Interviewer: The target is bacterial RNA polymerase subunit sigma-24, with this sequence: MDERDSDLYLTDKSINGDEAAFEALILKYQDKVFNICRYMLGNRDAEDAAQDTFIKAYRNLGSFTPSPGFSAWIARIAVNTCIDYRRRPFHLSLSAATPEGEEYTREHASKTPGPESSLESKRAGLAVSEAIGKLPEKLRAVVVLNEIEGFSYEEVSAALDIPVGTVKSRLSRAREELRKLLALAREQI

The starting minibinder is: QKITKEKAEKILERFFEEYDPSDEEKEEIYKFADEFLKSFEDGDDDALQYFKLFIIFLFILLFPDPQ

This is the structural model for those sequences.
Amino acid sequence: MDERDSDLYLTDKSINGDEAAFEALILKYQDKVFNICRYMLGNRDAEDAAQDTFIKAYRNLGSFTPSPGFSAWIARIAVNTCIDYRRRPFHLSLSAATPEGEEYTREHASKTPGPESSLESKRAGLAVSEAIGKLPEKLRAVVVLNEIEGFSYEEVSAALDIPVGTVKSRLSRAREELRKLLALAREQI
Amino acid sequence: QKITKEKAEKILERFFEEYDPSDEEKEEIYKFADEFLKSFEDGDDDALQYFKLFIIFLFILLFPDPQ
Repeated sequence: MDERDSDLYLTDKSINGDEAAFEALILKYQDKVFNICRYMLGNRDAEDAAQDTFIKAYRNLGSFTPSPGFSAWIARIAVNTCIDYRRRPFHLSLSAATPEGEEYTREHASKTPGPESSLESKRAGLAVSEAIGKLPEKLRAVVVLNEIEGFSYEEVSAALDIPVGTVKSRLSRAREELRKLLALAREQI
Repeated sequence: QKITKEKAEKILERFFEEYDPSDEEKEEIYKFADEFLKSFEDGDDDALQYFKLFIIFLFILLFPDPQ
């Protein structure tokens, strides 16, 4: 897969004003950006934060450099957007325009049961998702980028602006915390 | 996000590189992954995300990090 070559082409076109090229980047990265946002913030604010991420990316496209690559660059914007969301007052959230917190909870926690084996697999996944939500923000970010979205240590280092050694140590601490949280959930599975 | 056997294998390979399990451990993990894939209907849009979370669950519980 020529993912890097495709990104460079689309980014170059987008910087030069090709709106269709930027739309292609959105389509390519929308799921990844949404997943970063949903694991960082929970389902309530994830859609709005993902939209804000792409708006900020478009506005800052002229300052983009090809290293460390578009993937790490958009991930940085996504994480920073999520941090900003946690600092803003509740009443400024655009998610209030869709005032049904139950819907975001339902999508995160209340999926309807399927066949018995599918239910057990979904319960395990929900337990991990809940445990990630309990991590301190800095540990959560490295888990979301590396474990969930598959970014390399170098890409996480670039996205979070921290040394690779810090990425490794935060992942180790996060895994220890997750192990404790999941041991409790295991008794219920 | 729909899951395929190819996507599932790519996820597993990434975790195998990180955790370096034995061949016996790899065989057991492949078995759990196959059972997972059989438990989800084609067209479940969240299946890929649940697979990633399930794999994280297995690796966290099976491979204590000896810090």

Designer: All structures and binding outcomes here are computational predictions, with no experimental measurements behind them.

Interviewer: What does F57Y do in the binder's third helix?

Designer: It is favored by the calculation and becomes the current lead. F57 rests against target A124, V128, L182 and I189, and tyrosine keeps all but I189. The ring still covers a hydrophobic patch, but no hydrogen bond appears for the added hydroxyl, so the contacts don't explain the gain.

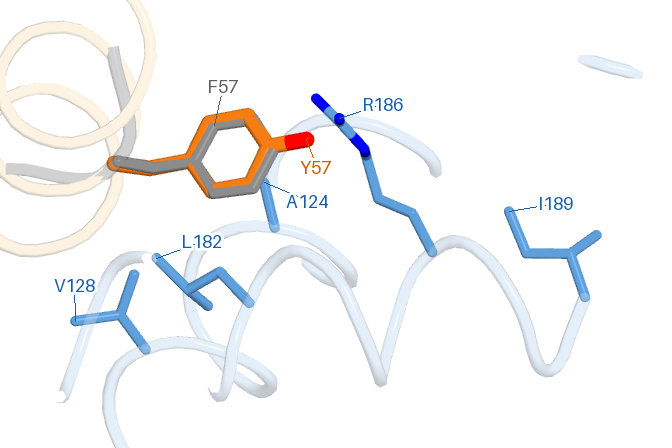
F57Y near target A124, V128, L182 and I189, with the old side chain gray, the new one orange and target residues blue. The close-ups each come from a single predicted structure, whose polar contacts are dashed; the text counts only contacts that most of the models share.

Interviewer: How does S39N+I60A fare, in the second and third helices?

Designer: This mutant is predicted to bind far more weakly. Binder N39 keeps serine's contact with target S118 and adds S117. I60 lies against target R175, L178 and R179, with a backbone hydrogen bond to R179, whereas alanine only grazes R179 and L182. Lost hydrophobic bulk is a plausible cause, though neither mutation is tested alone.

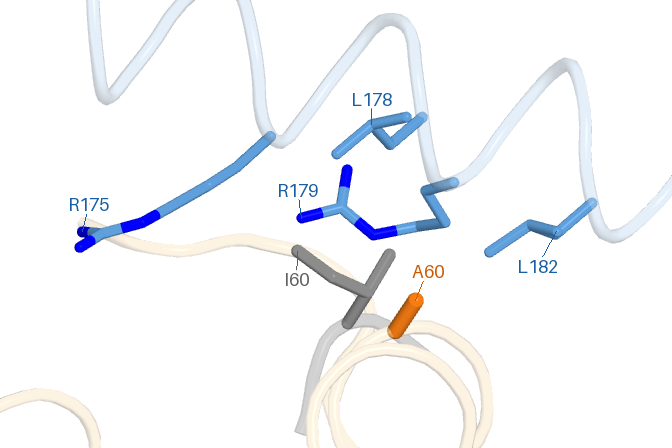
I60A beside target R175, L178, R179 and L182.

Interviewer: What about E18N, in the first helix?

Designer: The score is about level, so Y57 remains the only change carried forward. E18 hydrogen-bonds to target Y153 and forms a salt bridge with R175. Asparagine gives up the bridge but bonds to both Y153 and N146, which may compensate.

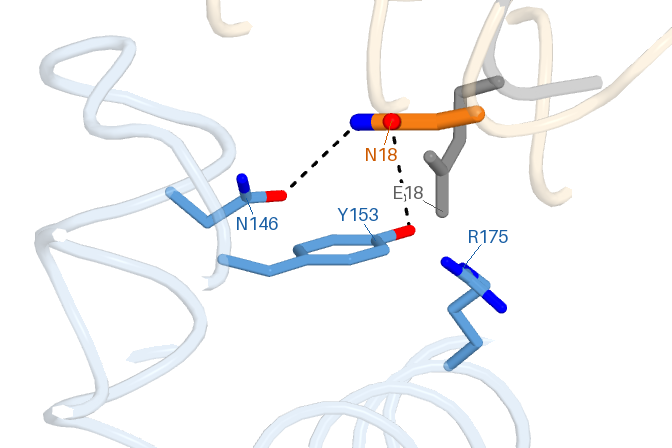
E18N among target N146, Y153 and R175.

Interviewer: And E18L at the same position?

Designer: The calculation strongly disfavors it. Leucine can form neither glutamate's hydrogen bond nor its salt bridge, and finds no lasting contact. Binder R14 also loses its bond to the backbone of target E147. This spot seems to need a polar group.

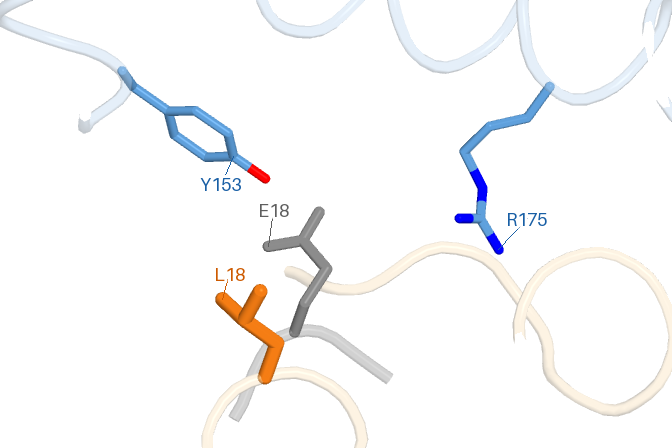
E18L with target Y153 and R175.

Interviewer: What happens with F40D, in the loop after the second helix?

Designer: Predicted binding is essentially unchanged, and the current lead stays. F40 leans on target K122, while aspartate settles on no partner, despite being opposite in charge to that lysine. The ring's contact apparently contributes little.

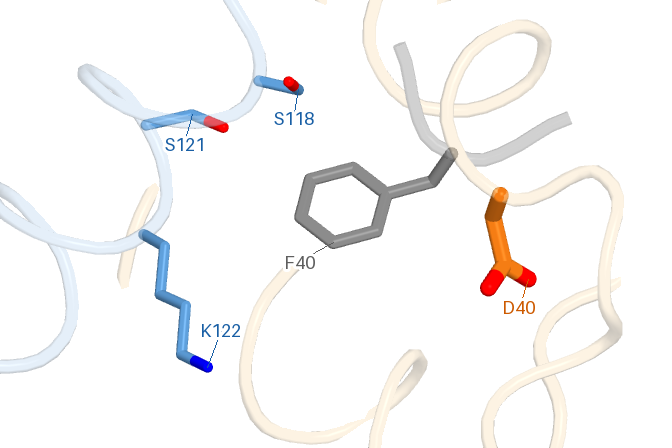
F40D near target S118, S121 and K122.

Interviewer: What if E18R reverses the charge at binder position 18?

Designer: The calculation has no real preference, so glutamate stays. Arginine loses the links to target Y153 and R175 and only brushes N146 and F151, while binder I60 slips off R175. The contacts don't explain this tolerance, though a flexible, charged side chain may sit comfortably in water where leucine cannot.

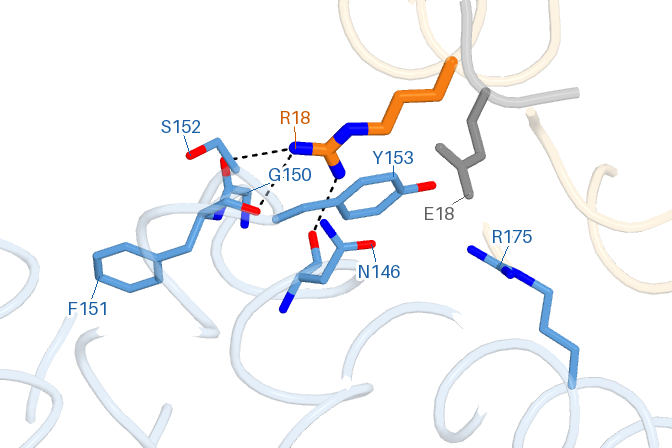
E18R near target N146, F151, Y153 and R175.

Interviewer: How does Q49F do in the third helix?

Designer: It is inferior by the score. Q49 hydrogen-bonds to target Y39; phenylalanine lies against R38 and Y39 and bonds to Y39 through its backbone. Binder S39 and F40 gain contacts, but F54, I56 and Y57 lose theirs with target S121, V128 and A124, respectively. The bulky ring may shift the helix off its seat.

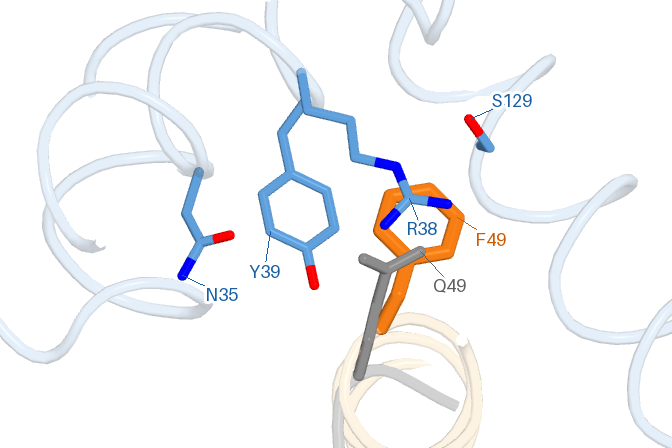
Q49F beside target N35, R38 and Y39.

Interviewer: What comes of E18Y+F63Q, which also changes the binder's tail loop?

Designer: The pair is heavily disfavored by the calculation. In the current lead, E18 holds target Y153 and R175, and the backbone of F63 hydrogen-bonds to target R179. The mutant has no reliably predicted binding arrangement, so I can't describe new contacts or blame either mutation.

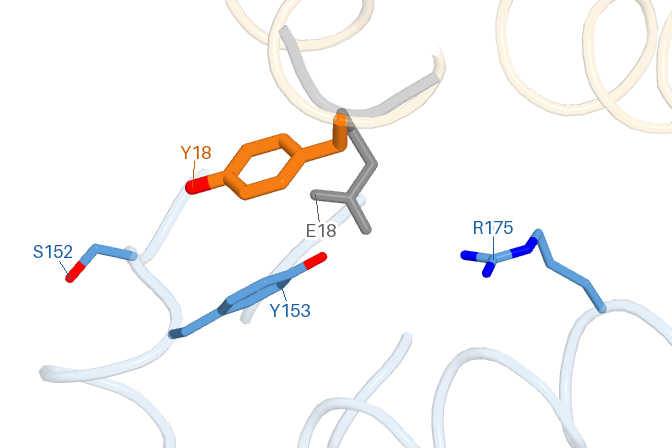
E18Y near target S152, Y153 and R175.

Interviewer: And R14F+Y57F, in the first and third helices?

Designer: Much weaker binding is predicted. R14 hydrogen-bonds to the backbone of target N146 and E147 and touches G150; phenylalanine keeps only G150. F57 regains target I189, but it restores a residue that already ranked below tyrosine. Both mutations probably cost something.

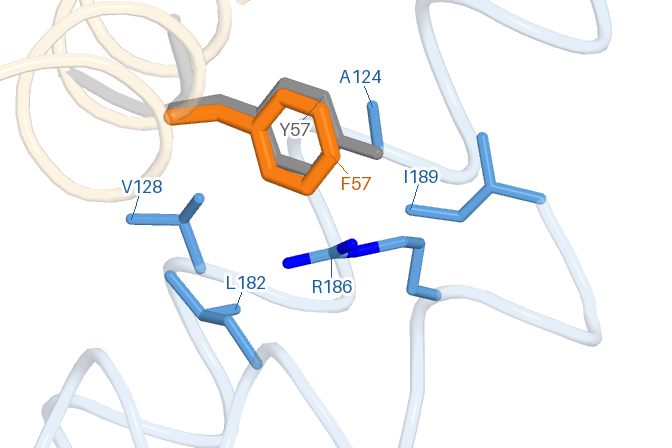
Y57F against target A124, V128, L182 and I189.

Interviewer: What does Q49N+L61M do, with both mutations in the third helix?

Designer: It is superior by the score, and both carry forward in the current lead. The shorter N49 keeps the hydrogen bond to target Y39 and now also nestles against that residue. M61 touches target L182 as leucine did, while binder F40 leaves target K122. A compact amide or a more flexible methionine may fit better, but their effects can't be separated.

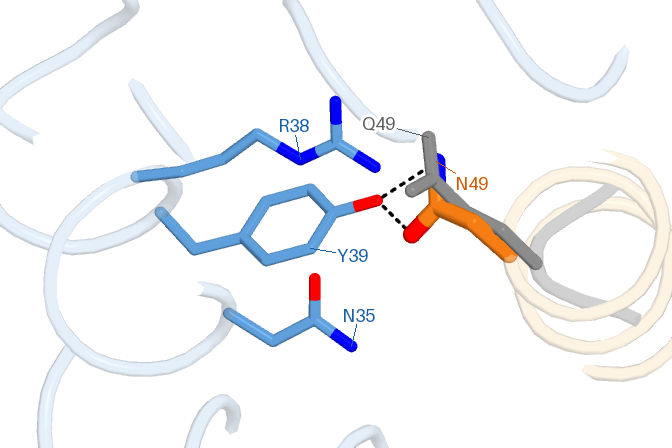
Q49N beside target N35, R38 and Y39.

Interviewer: How about E18W+Y19A, neighbors in the first helix?

Designer: The calculation disfavors this mutant. Tryptophan still lies against target R175 but lacks glutamate's salt bridge to it and the hydrogen bond to Y153. Alanine drops the hydrogen bond from Y19 to R175 and has no stable contact. Stripping two polar partners from that arginine probably hurts, although each mutation's share is unknown.

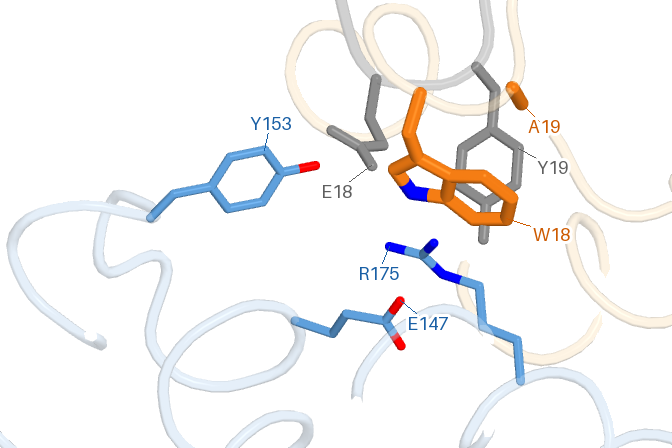
E18W+Y19A near target E147, Y153 and R175.

Interviewer: What is the result for L53I+F63W, in the third helix and tail?

Designer: It is far inferior by the score. L53 fits against target Y39, G125 and V128, and F63 makes its backbone bond to target R179. The mutant's placement is too uncertain to read contacts from. Isoleucine's branch near the backbone or tryptophan's bulk could each be responsible.

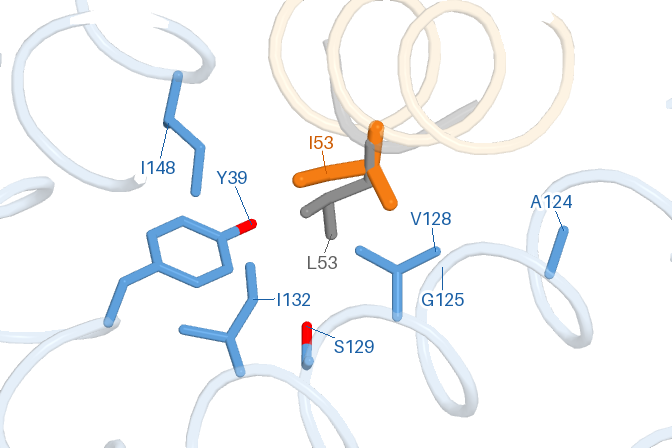
L53I among target Y39, G125, V128 and S129.

Interviewer: What does R14A do by itself?

Designer: It is predicted to bind much more weakly. Alanine reaches none of arginine's partners, target N146, E147 and G150. Binder E18 now sits close to the like-charged target E147, and binder K52 loses its salt bridge to target E149, although the tail's D65 gains one to target R179. This suggests that R14 anchors the first helix and offsets nearby negative charge.

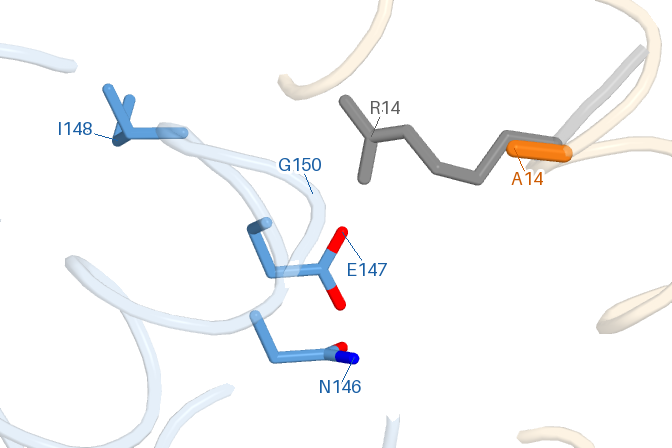
R14A near target N146, E147, I148 and G150.

Interviewer: And P66N, near the end of the tail?

Designer: Predicted binding hardly moves, so proline stays. It only skims target R175, and asparagine has no consistent contact. Binder Y19 and P64 pick up contacts with target R175 and R179. Position 66 seems peripheral.

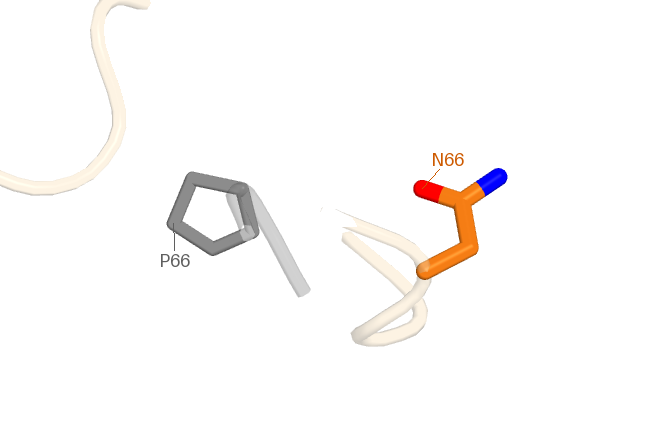
P66N, with the old binder laid onto the new pose and no target residue close enough to draw.

Interviewer: How does L53V compare with the current lead?

Designer: Weaker binding is predicted. Valine touches the same target residues, Y39, G125 and V128, but binder I56 loses V128, while F40 regains target K122. Valine is shorter and, like isoleucine, branches near the backbone, which tends to suit helices less well. Leucine probably fills this space better.

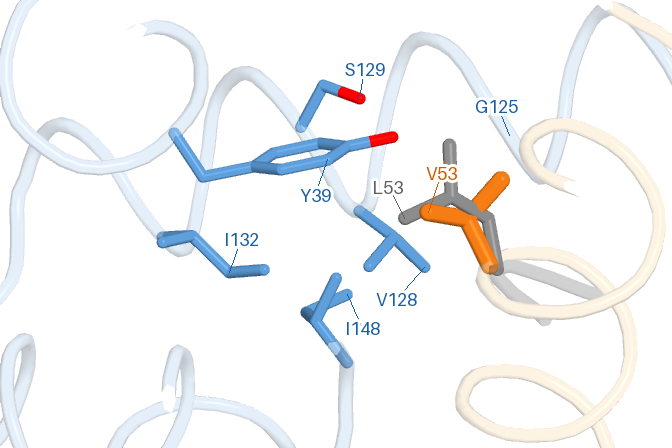
L53V among target Y39, G125, V128 and I148.

Interviewer: What about I60L, further along that helix?

Designer: It is predicted to bind more tightly and becomes the current lead. Leucine keeps the packing against target R175, L178 and R179 and the backbone bond to R179, giving up L182. That doesn't account for the gain. Leucine may favor the helix more while retaining the bulk that alanine lacks.

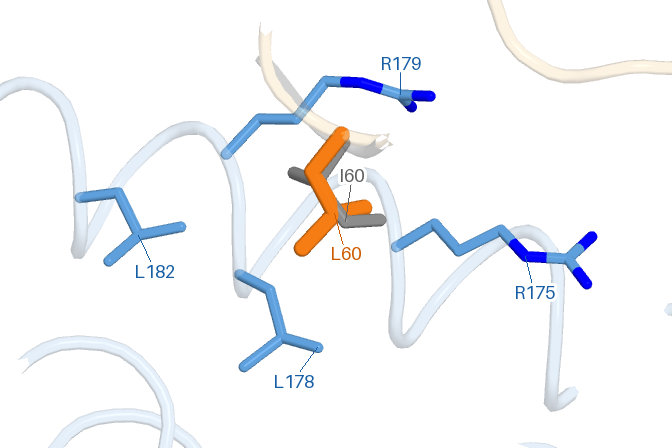
I60L against target R175, L178, R179 and L182.

Interviewer: How does E18N fare in this background?

Designer: Here it is disfavored by the calculation. Glutamate's bonds to target Y153 and R175 give way to glancing contacts with N146 and Y153. Binder Y19 and Y50 gain contacts, but D65 loses its packing on target S172 and its salt bridge to R175. The hydrogen bonds that seemed to compensate earlier are absent, so a neutral mutation needn't stay neutral as a design changes.

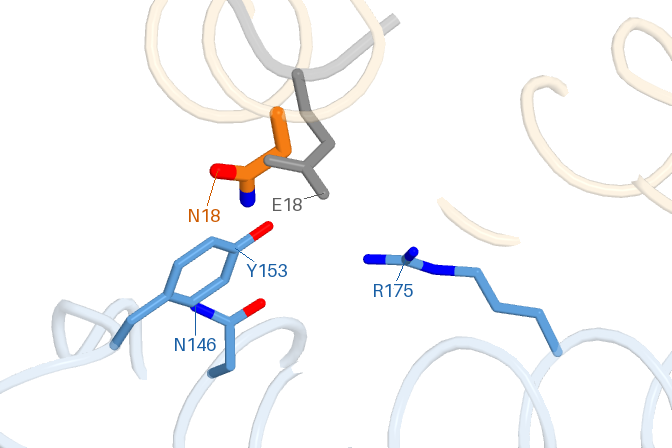
E18N near target N146, Y153 and R175 in the L60 binder.

Interviewer: Which design is best overall?

Designer: Q49N+F57Y+I60L+L61M is far superior to the start by the score, and its interface is predicted with confidence. Its sequence is: QKITKEKAEKILERFFEEYDPSDEEKEEIYKFADEFLKSFEDGDDDALNYFKLFIIYLFLMLFPDPQ

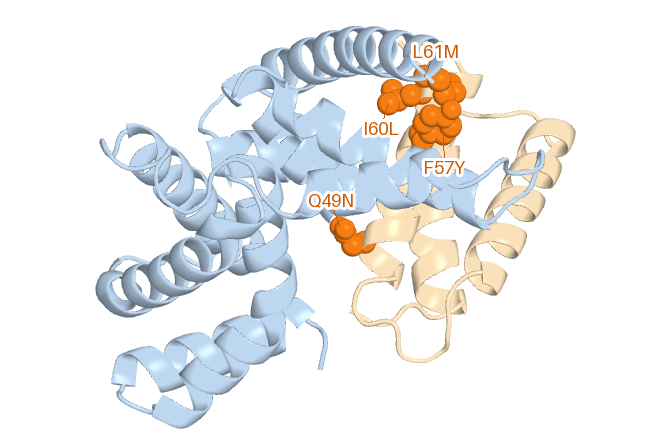
The final complex, with the target pale blue, the binder pale orange and side chains that differ from the start as orange spheres.

Interviewer: What does this target want from a binder?

Designer: The predictions favor a well-fitted hydrophobic face on the third helix. That means leucine at 53 against target Y39, G125 and V128, with I56 alongside, tyrosine at 57 over target A124, V128 and L182, and leucine at 60 against target L178 and the stems of R175 and R179. A small amide at 49, bonding to target Y39, and methionine at 61 are favored as a pair.

Beside that face, they favor polar anchors: arginine at 14 for the backbone of target N146 and E147, and glutamate at 18 for target Y153 and R175, with binder Y19 and D65 also engaging R175. Binder positions 40 and 66 each tolerate the polar replacement tried. The calculations argue against removing R14, putting hydrophobic residues at 18 or a bulky ring at 49, shortening 53 and, less certainly, shrinking 60.